# Nanobody mutations at the surface of the probable kinase gdt4

The target is the probable serine/threonine kinase gdt4 of Paramuricea clavata, possibly a single domain of it.

Target sequence: MECYGIDGRSITLAEAAETSMFTSERQWVDVLLACAKAISQIHTKGYINCDLKGDNIVINKVNKGFYPIVIDFGKMQKACEAKIKKLSTVEQEKYNKYHKHIAPEVVQGTHPPTKASDIYAFGLVISLICFYHKIENLRLIAVTCINGTPERRHTIDQIIDQLQSL

Starting nanobody, numbered sequentially along the chain: EVQLVESGGGVVQPGGSLRLSCVASRIITSLTTMAWYRQTPGNQRDWLATIFRRGRLFYADSVKGRFTVSRDNAKNTVYLQMNSLRPEDTALYYCRDVRNDYWGQGTLVTVSS

Folding the sequences together gives this model.
Amino acid sequence: MECYGIDGRSITLAEAAETSMFTSERQWVDVLLACAKAISQIHTKGYINCDLKGDNIVINKVNKGFYPIVIDFGKMQKACEAKIKKLSTVEQEKYNKYHKHIAPEVVQGTHPPTKASDIYAFGLVISLICFYHKIENLRLIAVTCINGTPERRHTIDQIIDQLQSL
Amino acid sequence: EVQLVESGGGVVQPGGSLRLSCVASRIITSLTTMAWYRQTPGNQRDWLATIFRRGRLFYADSVKGRFTVSRDNAKNTVYLQMNSLRPEDTALYYCRDVRNDYWGQGTLVTVSS
């Protein structure tokens, strides 16, 4: 897989959010829709990513009008095989500081990783974009992803519908 | 309260070179993500380049190969080396601290044909 950065042909989503390479709502909706469709494919097959963050999403520049993305699936697993990991208080504090994309119920050990924990992580990706570019419609979508109650989070297909309505 | 100061602008002939500097005040204890923009009258600011804390660089297609960004973290300074200047590079040039959204006041570059 091609390394990100210096060659100028690829950029992580986290890096792109910090630059002004994409600034419009339409551009970011298109990027996020591509990401969401990729996540939907694995969720439909019963898999979860478990490590969604802007650093793990690569945006490749091709000819005009298309921004193909690559999501790192290196920690992907079947949802039915995911297990609760019990963390000490010290470990939980470390996750809360350095791994904010991990859903709170996973850190607290009340749930295994699930499709809903992937949604939480995706919500933080959207929130990062909103931090740098102040796109209110995307902020409203991010809120639907990060509910403290995993069962109340939208599914990836609901998020796709929301993005398509913009 | 001034947090970023650009300097090094001036008048240069086409094909010439200029080096711009952006010095951060001591209140900014370390630079993070820094960027250069330019603006012509009546237009929005155009992004030119971004340099990340650890040195990764991204350039707009319009300046790639002609402009080089570097940083000196010990001096809280970012540089824009501009080569092969063209009349369309005439603009007010700004640096930006991206994470804090601080902008300098700009330095004028004029490339006279």

All structures and outcomes here come from computed predictions of the interface, and no affinity has been measured.

## The binder loops facing target Glu15 and Glu18

Round 1 makes T33A, F58G and R99S in the starting design, the initial reference. Binder Thr33 (CDR1) hydrogen-bonds to target Glu18, Arg99 (CDR3) forms a salt bridge with it, and Phe58 (CDR2) lies against target Gly5, Ile11, Glu15 and Met21. Were the binder to take on these mutations, the predicted result would be a large loss of binding. No reliable pose emerges, plausibly because a hydrophobic contact and both polar partners of Glu18 disappear together.

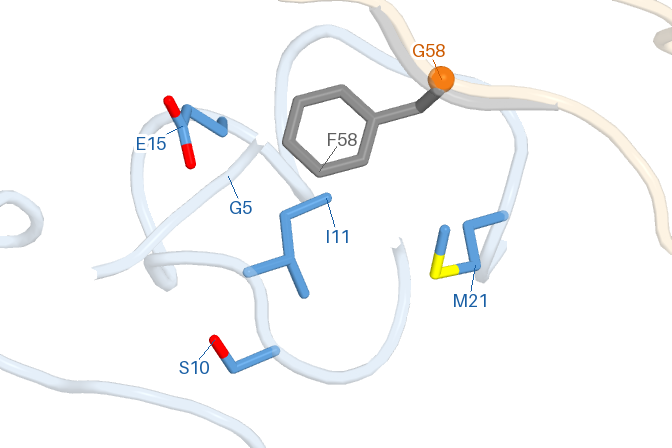
F58G overlaid on the reference pose near target Ile11, Glu15 and Met21, with the old side chain gray, the new orange and target residues blue. Dashes in these pictures mark polar contacts in a single prediction; the description keeps to bonds found in a majority of the models.

Round 2 combines T33H, T50V, R56T and F58Y. In CDR2, Thr50 rests on target Thr19, while Arg56 touches target Gly5 and pairs with target Glu15. Once this variant is considered, binding is expected to fall sharply relative to the reference. The model cannot place it with confidence. Threonine cannot replace the arginine's charge, one possible cause among four changes.

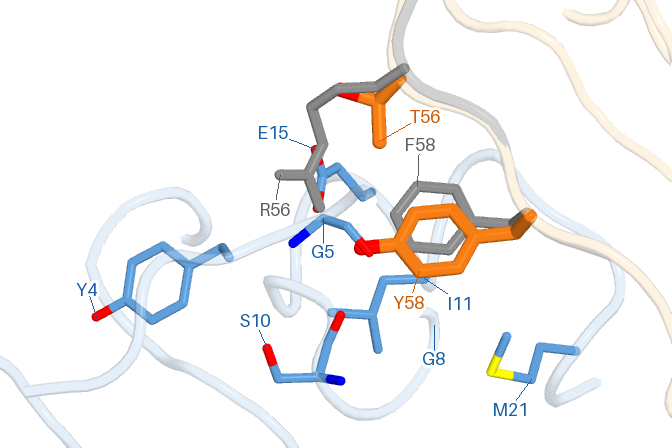
F58Y and R56T overlaid on the reference pose near target Gly5, Ile11 and Glu15.

Round 3 introduces R56Y, F58W and R99Y, replacing both arginines that pair with target glutamates and enlarging the ring over target Ile11. Following these mutations, the binder is predicted to bind far less tightly. Its pose is uncertain, suggesting that aromatic bulk substitutes poorly for charge on this acidic surface.

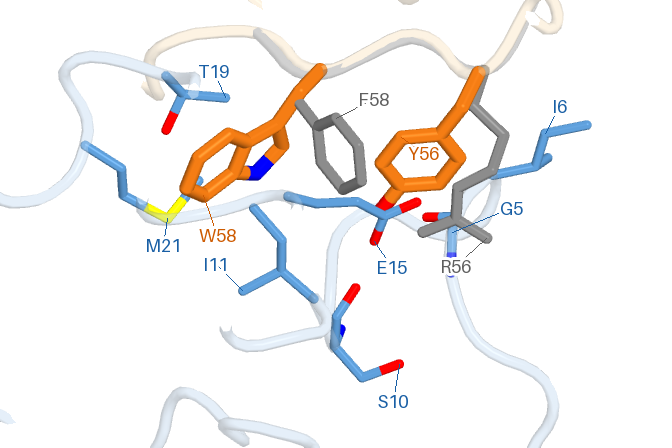
F58W and R56Y overlaid on the reference pose near target Ile11, Glu15 and Met21.

Round 4 tests T33R, R56N and R96T. Binder Thr33 and Arg56 engage target Glu18 and Glu15 respectively, while Arg96 (CDR3) only grazes target Ser20. Carrying these mutations, the binder is severely impaired in predicted binding. It finds no dependable pose, so an arginine at 33 apparently cannot offset the two removed.

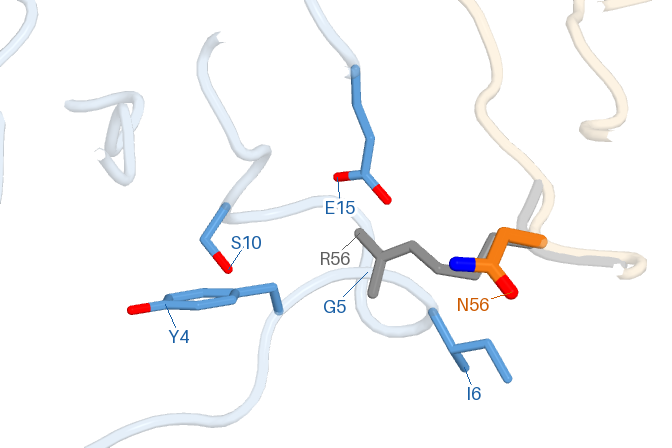
R56N overlaid on the reference pose near target Gly5, Ser10 and Glu15.

## The CDR2 side chains over target Ile11 to Thr19

Round 5 makes F52L, F58R and R96A. Binder Phe52 covers target Glu15, Glu18 and Thr19, Phe58 reaches target Ile11 and Met21, and Arg96 is peripheral. Were the binder to adopt these mutations, the computed result would be much weaker binding. No trustworthy complex forms. A charge beside Ile11 and Met21 may be costly, or Arg96 may matter more than its contacts suggest.

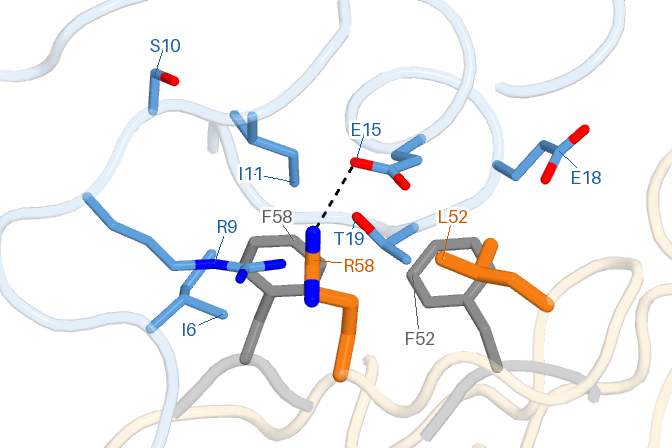
F58R and F52L with target Ile11, Glu15, Glu18 and Thr19.

Round 6 brings T33I, F52G and V98P. All three original residues touch target Glu18, and Val98 (CDR3) also meets target Tyr132. With this variant, binding is expected to drop far below the reference. The pose is unresolved. Glycine may leave a cavity, and proline may distort CDR3.

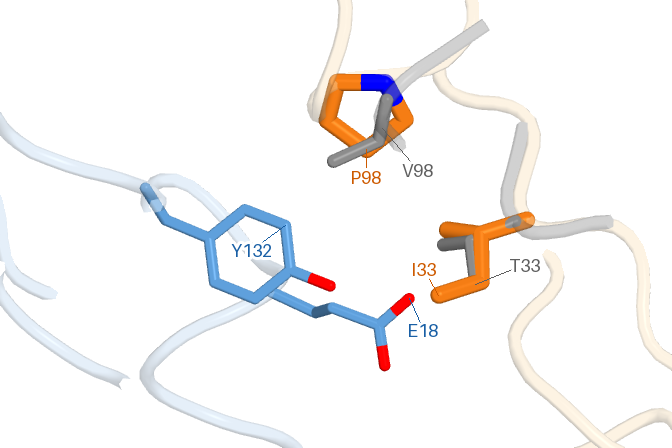
V98P and T33I overlaid on the reference pose near target Glu18 and Tyr132.

Round 7 applies F52G, F58I and R99I, replacing both rings that flank target Glu15 and the arginine paired with target Glu18. Following these mutations, the binder is modelled to bind much less tightly. Again there is no convincing pose, perhaps because packing and charge are lost together.

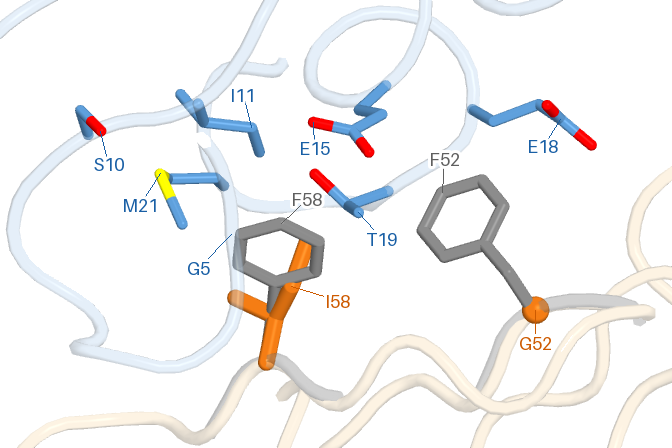
F58I and F52G overlaid on the reference pose near target Ile11, Glu15 and Glu18.

Round 8 makes T29S, F52L and L57I. Binder Thr29 (CDR1) and Leu57 (CDR2) have no stable contacts, whereas Phe52 spans target Glu15, Glu18 and Thr19. Carrying these mutations, the binder is improved in predicted binding and becomes the reference.

Leu52 retains Glu15 and Glu18, Ile57 brushes target Ile6, and Ser29 remains unengaged. Binder Val98 and Arg99 stop packing against Glu18, but Arg56 gains a salt bridge to target Asp7 and a hydrogen bond to the backbone of target Arg9, despite approaching its like charge. CDR2 may settle better against this target loop, although no single mutation can be credited. The result also shifts suspicion in round 5 from F52L to its companions.

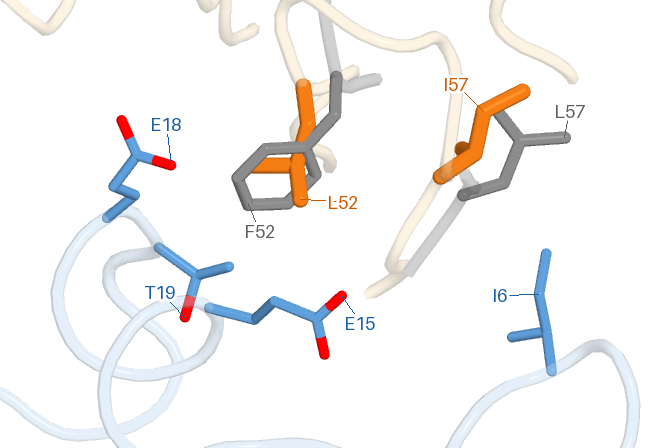
F52L and L57I with target Ile6, Glu15, Glu18 and Thr19.

## CDR1, CDR2 and the target's N-terminal loop

Round 9 tests T33S, R56L, F58Y and R96I. Binder Arg56 now bridges target Asp7 and Glu15 and hydrogen-bonds to the backbone of target Arg9 and Ser10. Thr33 still bonds to target Glu18, Phe58 covers the patch around target Ile11, and Arg96 skims target Ser20 and Tyr132. Were the binder to take on this set, the predicted result would be a large loss of binding. No pose is well supported, probably in part because leucine can make none of Arg56's polar bonds.

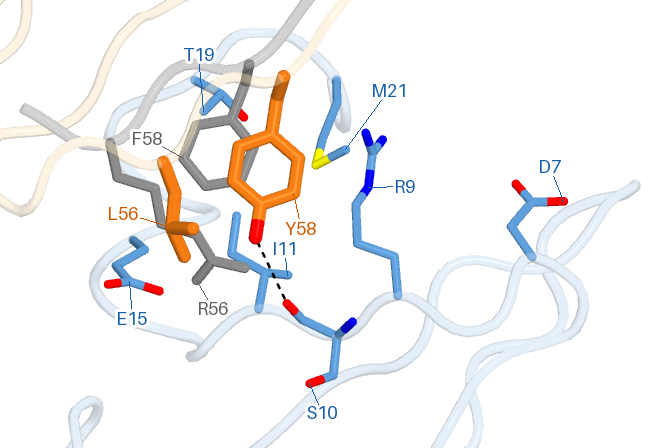
F58Y and R56L with target Asp7, Arg9, Ile11 and Glu15.

Round 10 combines T33L, R56S and R99K, altering both polar partners of target Glu18 and the arginine between target Asp7 and Glu15. Once this variant is considered, binding is expected to decrease steeply. It cannot be positioned reliably. Lysine preserves the charge at 99, but serine is probably too short, as well as uncharged, to stand in at 56.

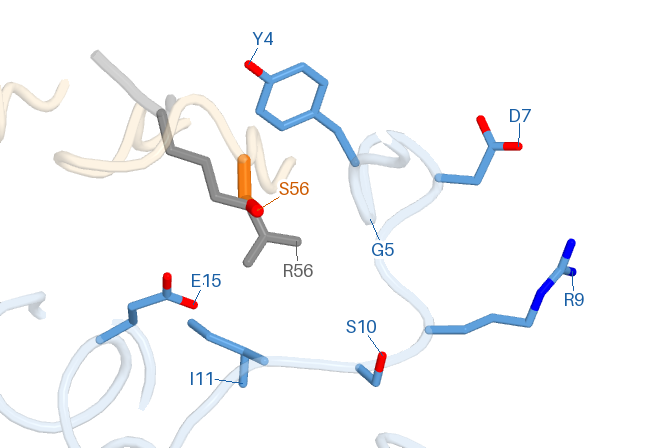
R56S with target Asp7, Arg9, Ser10 and Glu15.

Round 11 introduces L31D, T33A, F58I and Y59G. Binder Leu31 (CDR1) makes no lasting contact, Thr33 bonds to target Glu18, Phe58 stretches from target Gly5 to Met21, and Tyr59 (CDR2) leans on target Ile6. Following these mutations, the binder is predicted to bind more tightly, and all four enter the reference.

Ile58 rests on target Ile11 and Thr19, Ala33 and Gly59 merely graze target Glu18 and Tyr4 respectively, and Asp31 stays unengaged. Binder Val98 regains Glu18, while Arg99 loses its salt bridge there. These contacts do not readily explain the gain, though smaller side chains may let CDR2 sit closer. Neither polar bond to Glu18 appears essential, which tempers the reading of round 1.

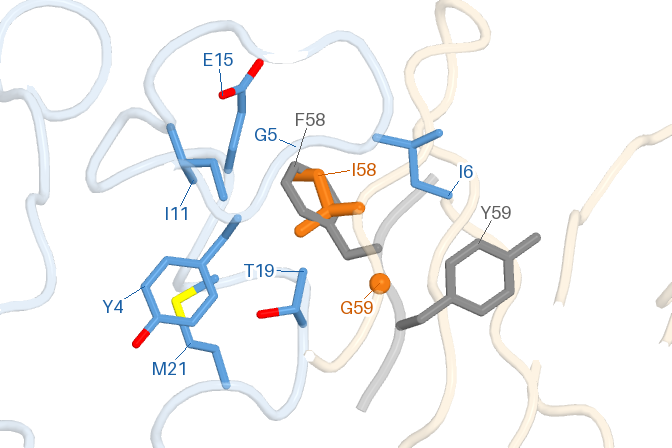
F58I and Y59G with target Tyr4, Ile6, Ile11 and Thr19.

## CDR3 and the CDR2 edge near target Ile6

Round 12 makes G59W, R96S and R99W. Binder Gly59 lightly touches target Tyr4, Arg96 skims target Ser20 and Tyr132, and Arg99 now lies against target Phe131. Carrying these mutations, the binder is strongly impaired in computed binding. Its placement is uncertain. The tryptophans may crowd the interface, or losing two positive charges may weaken attraction to the acidic patch.

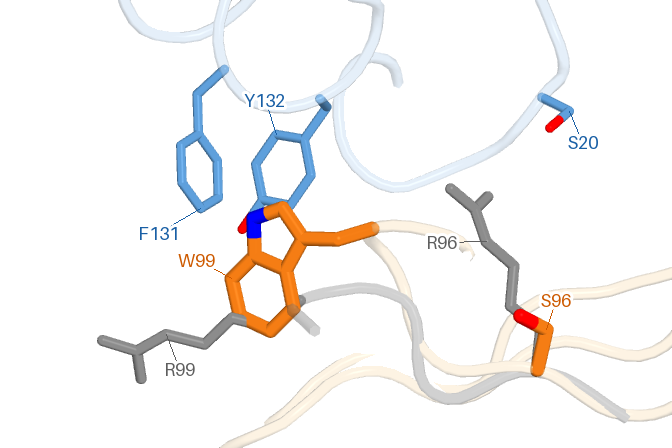
R99W and R96S overlaid on the reference pose near target Ser20, Phe131 and Tyr132.

Round 13 tests R56Q, G59I and R96S, changing the partner of target Asp7 and Glu15 along with two lightly engaged residues. Were the binder to accept these mutations, predicted binding would fall greatly. No credible pose results. Glutamine can donate hydrogen bonds but cannot form salt bridges, which may contribute.

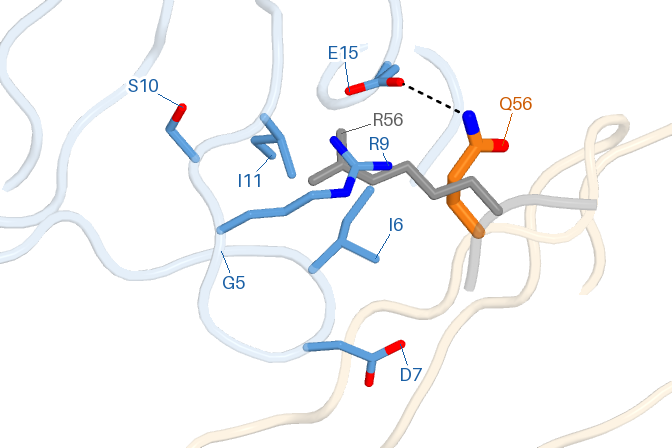
R56Q with target Asp7, Arg9, Ser10 and Glu15.

Round 14 applies S29F, R54N and I57V. Binder Ser29 and Arg54 (CDR2) have no persistent contacts, while Ile57 now packs against target Ile6 and shares a backbone hydrogen bond with it. With this variant, binding is expected to increase, and it becomes the reference. Val57 keeps the packing without the hydrogen bond, and Phe29 and Asn54 remain unengaged. The contacts leave the gain unexplained.

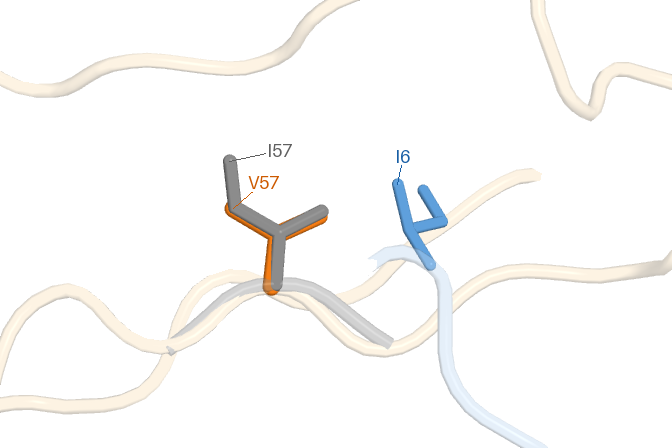
I57V with target Ile6.

Round 15 combines T50S, V98K and R99V. Binder Thr50 rests on target Thr19, Val98 on target Glu18 and Tyr132, and Arg99 on target Phe131. Following these mutations, the binder is predicted to bind far less tightly. The model settles on no firm pose. Lysine may fit poorly where compact valine sat, despite the nearby glutamate, and the other two mutations remove packing surface.

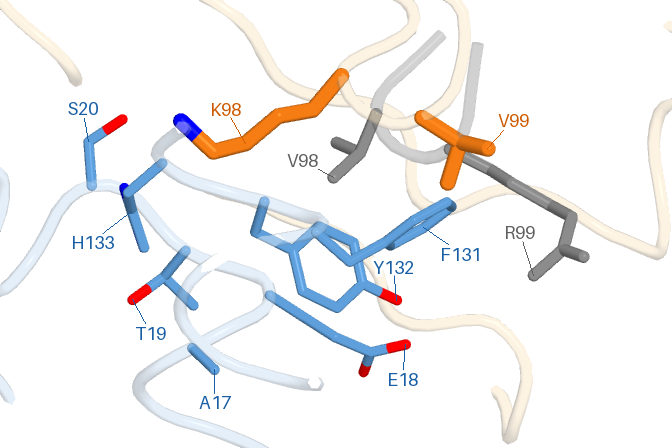
V98K and R99V with target Glu18, Phe131 and Tyr132.

Round 16 makes R56K, V57I and G59N. Binder Arg56 holds target Asp7, Glu15 and the loop backbone, Val57 meets target Ile6, and Gly59 brushes target Tyr4 and Ile6. Carrying these mutations, the binder is greatly impaired in predicted binding.

Lys56 keeps the Glu15 salt bridge but loses Asp7 and the backbone bonds. Ile57 and Asn59 make no stable contact, and binder Ile58 leaves Glu15. Since an earlier reference accommodates Ile57, the other two mutations are likelier causes. Lysine's single amino group probably cannot serve as many partners as arginine's broad guanidinium.

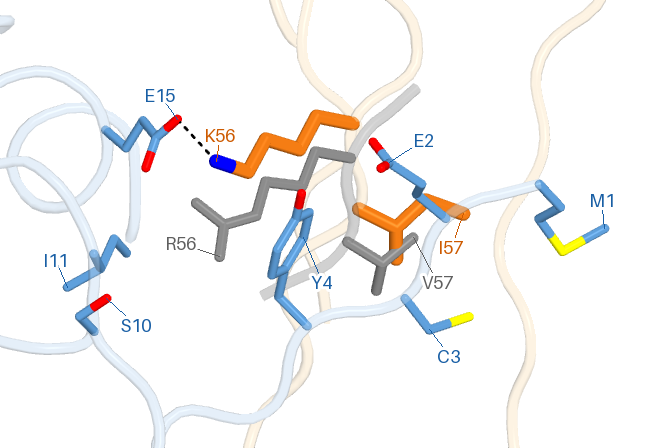
R56K and V57I with target Tyr4, Ser10, Ile11 and Glu15.

## The interface as a whole

The best design comes from round 14 and carries T29F, L31D, T33A, F52L, R54N, L57V, F58I and Y59G. Its interface is confidently modelled, and its predicted binding far exceeds that of the start.

Final sequence: EVQLVESGGGVVQPGGSLRLSCVASRIIFSDTAMAWYRQTPGNQRDWLATILRNGRVIGADSVKGRFTVSRDNAKNTVYLQMNSLRPEDTALYYCRDVRNDYWGQGTLVTVSS

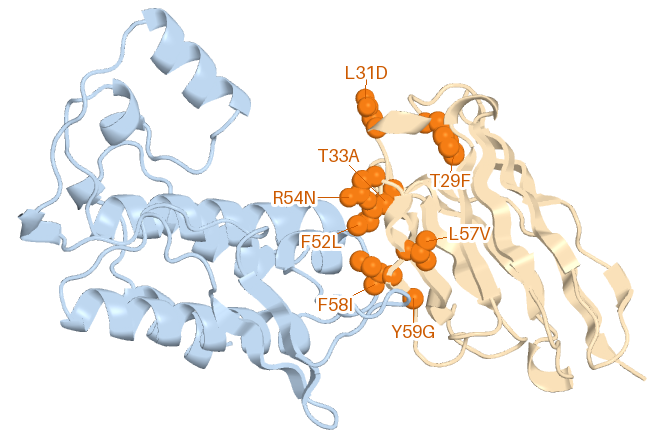
The final complex, with the target pale blue, the binder pale orange and side chains that differ from the start as orange spheres.

The predictions favor arginine at binder position 56, joining target Asp7 and Glu15 to the backbone of target Arg9 and Ser10. Around it they favor moderately sized aliphatic residues: Leu52 against target Glu15 and Glu18, Val57 against target Ile6, and Ile58 against target Ile11, Glu15 and Thr19. Small residues are accommodated at 33 and 59.

Binder Thr50 rests on target Thr19, Val98 on target Glu18 and Tyr132, and Arg99 on target Phe131. The framework, never mutated here, supplies Tyr37 hydrogen-bonded to target Ser20, Trp47 over target Thr19 to Met21, and Asp61 paired with target Lys61.

The predictions argue against replacing binder Arg56, even with lysine, and against disturbing Thr50, Arg96, Val98 or Arg99. Glycine at 52 and renewed bulk at 59 also appear only in variants with much weaker predicted binding. Because every round changes several residues, these preferences remain inferences from combinations.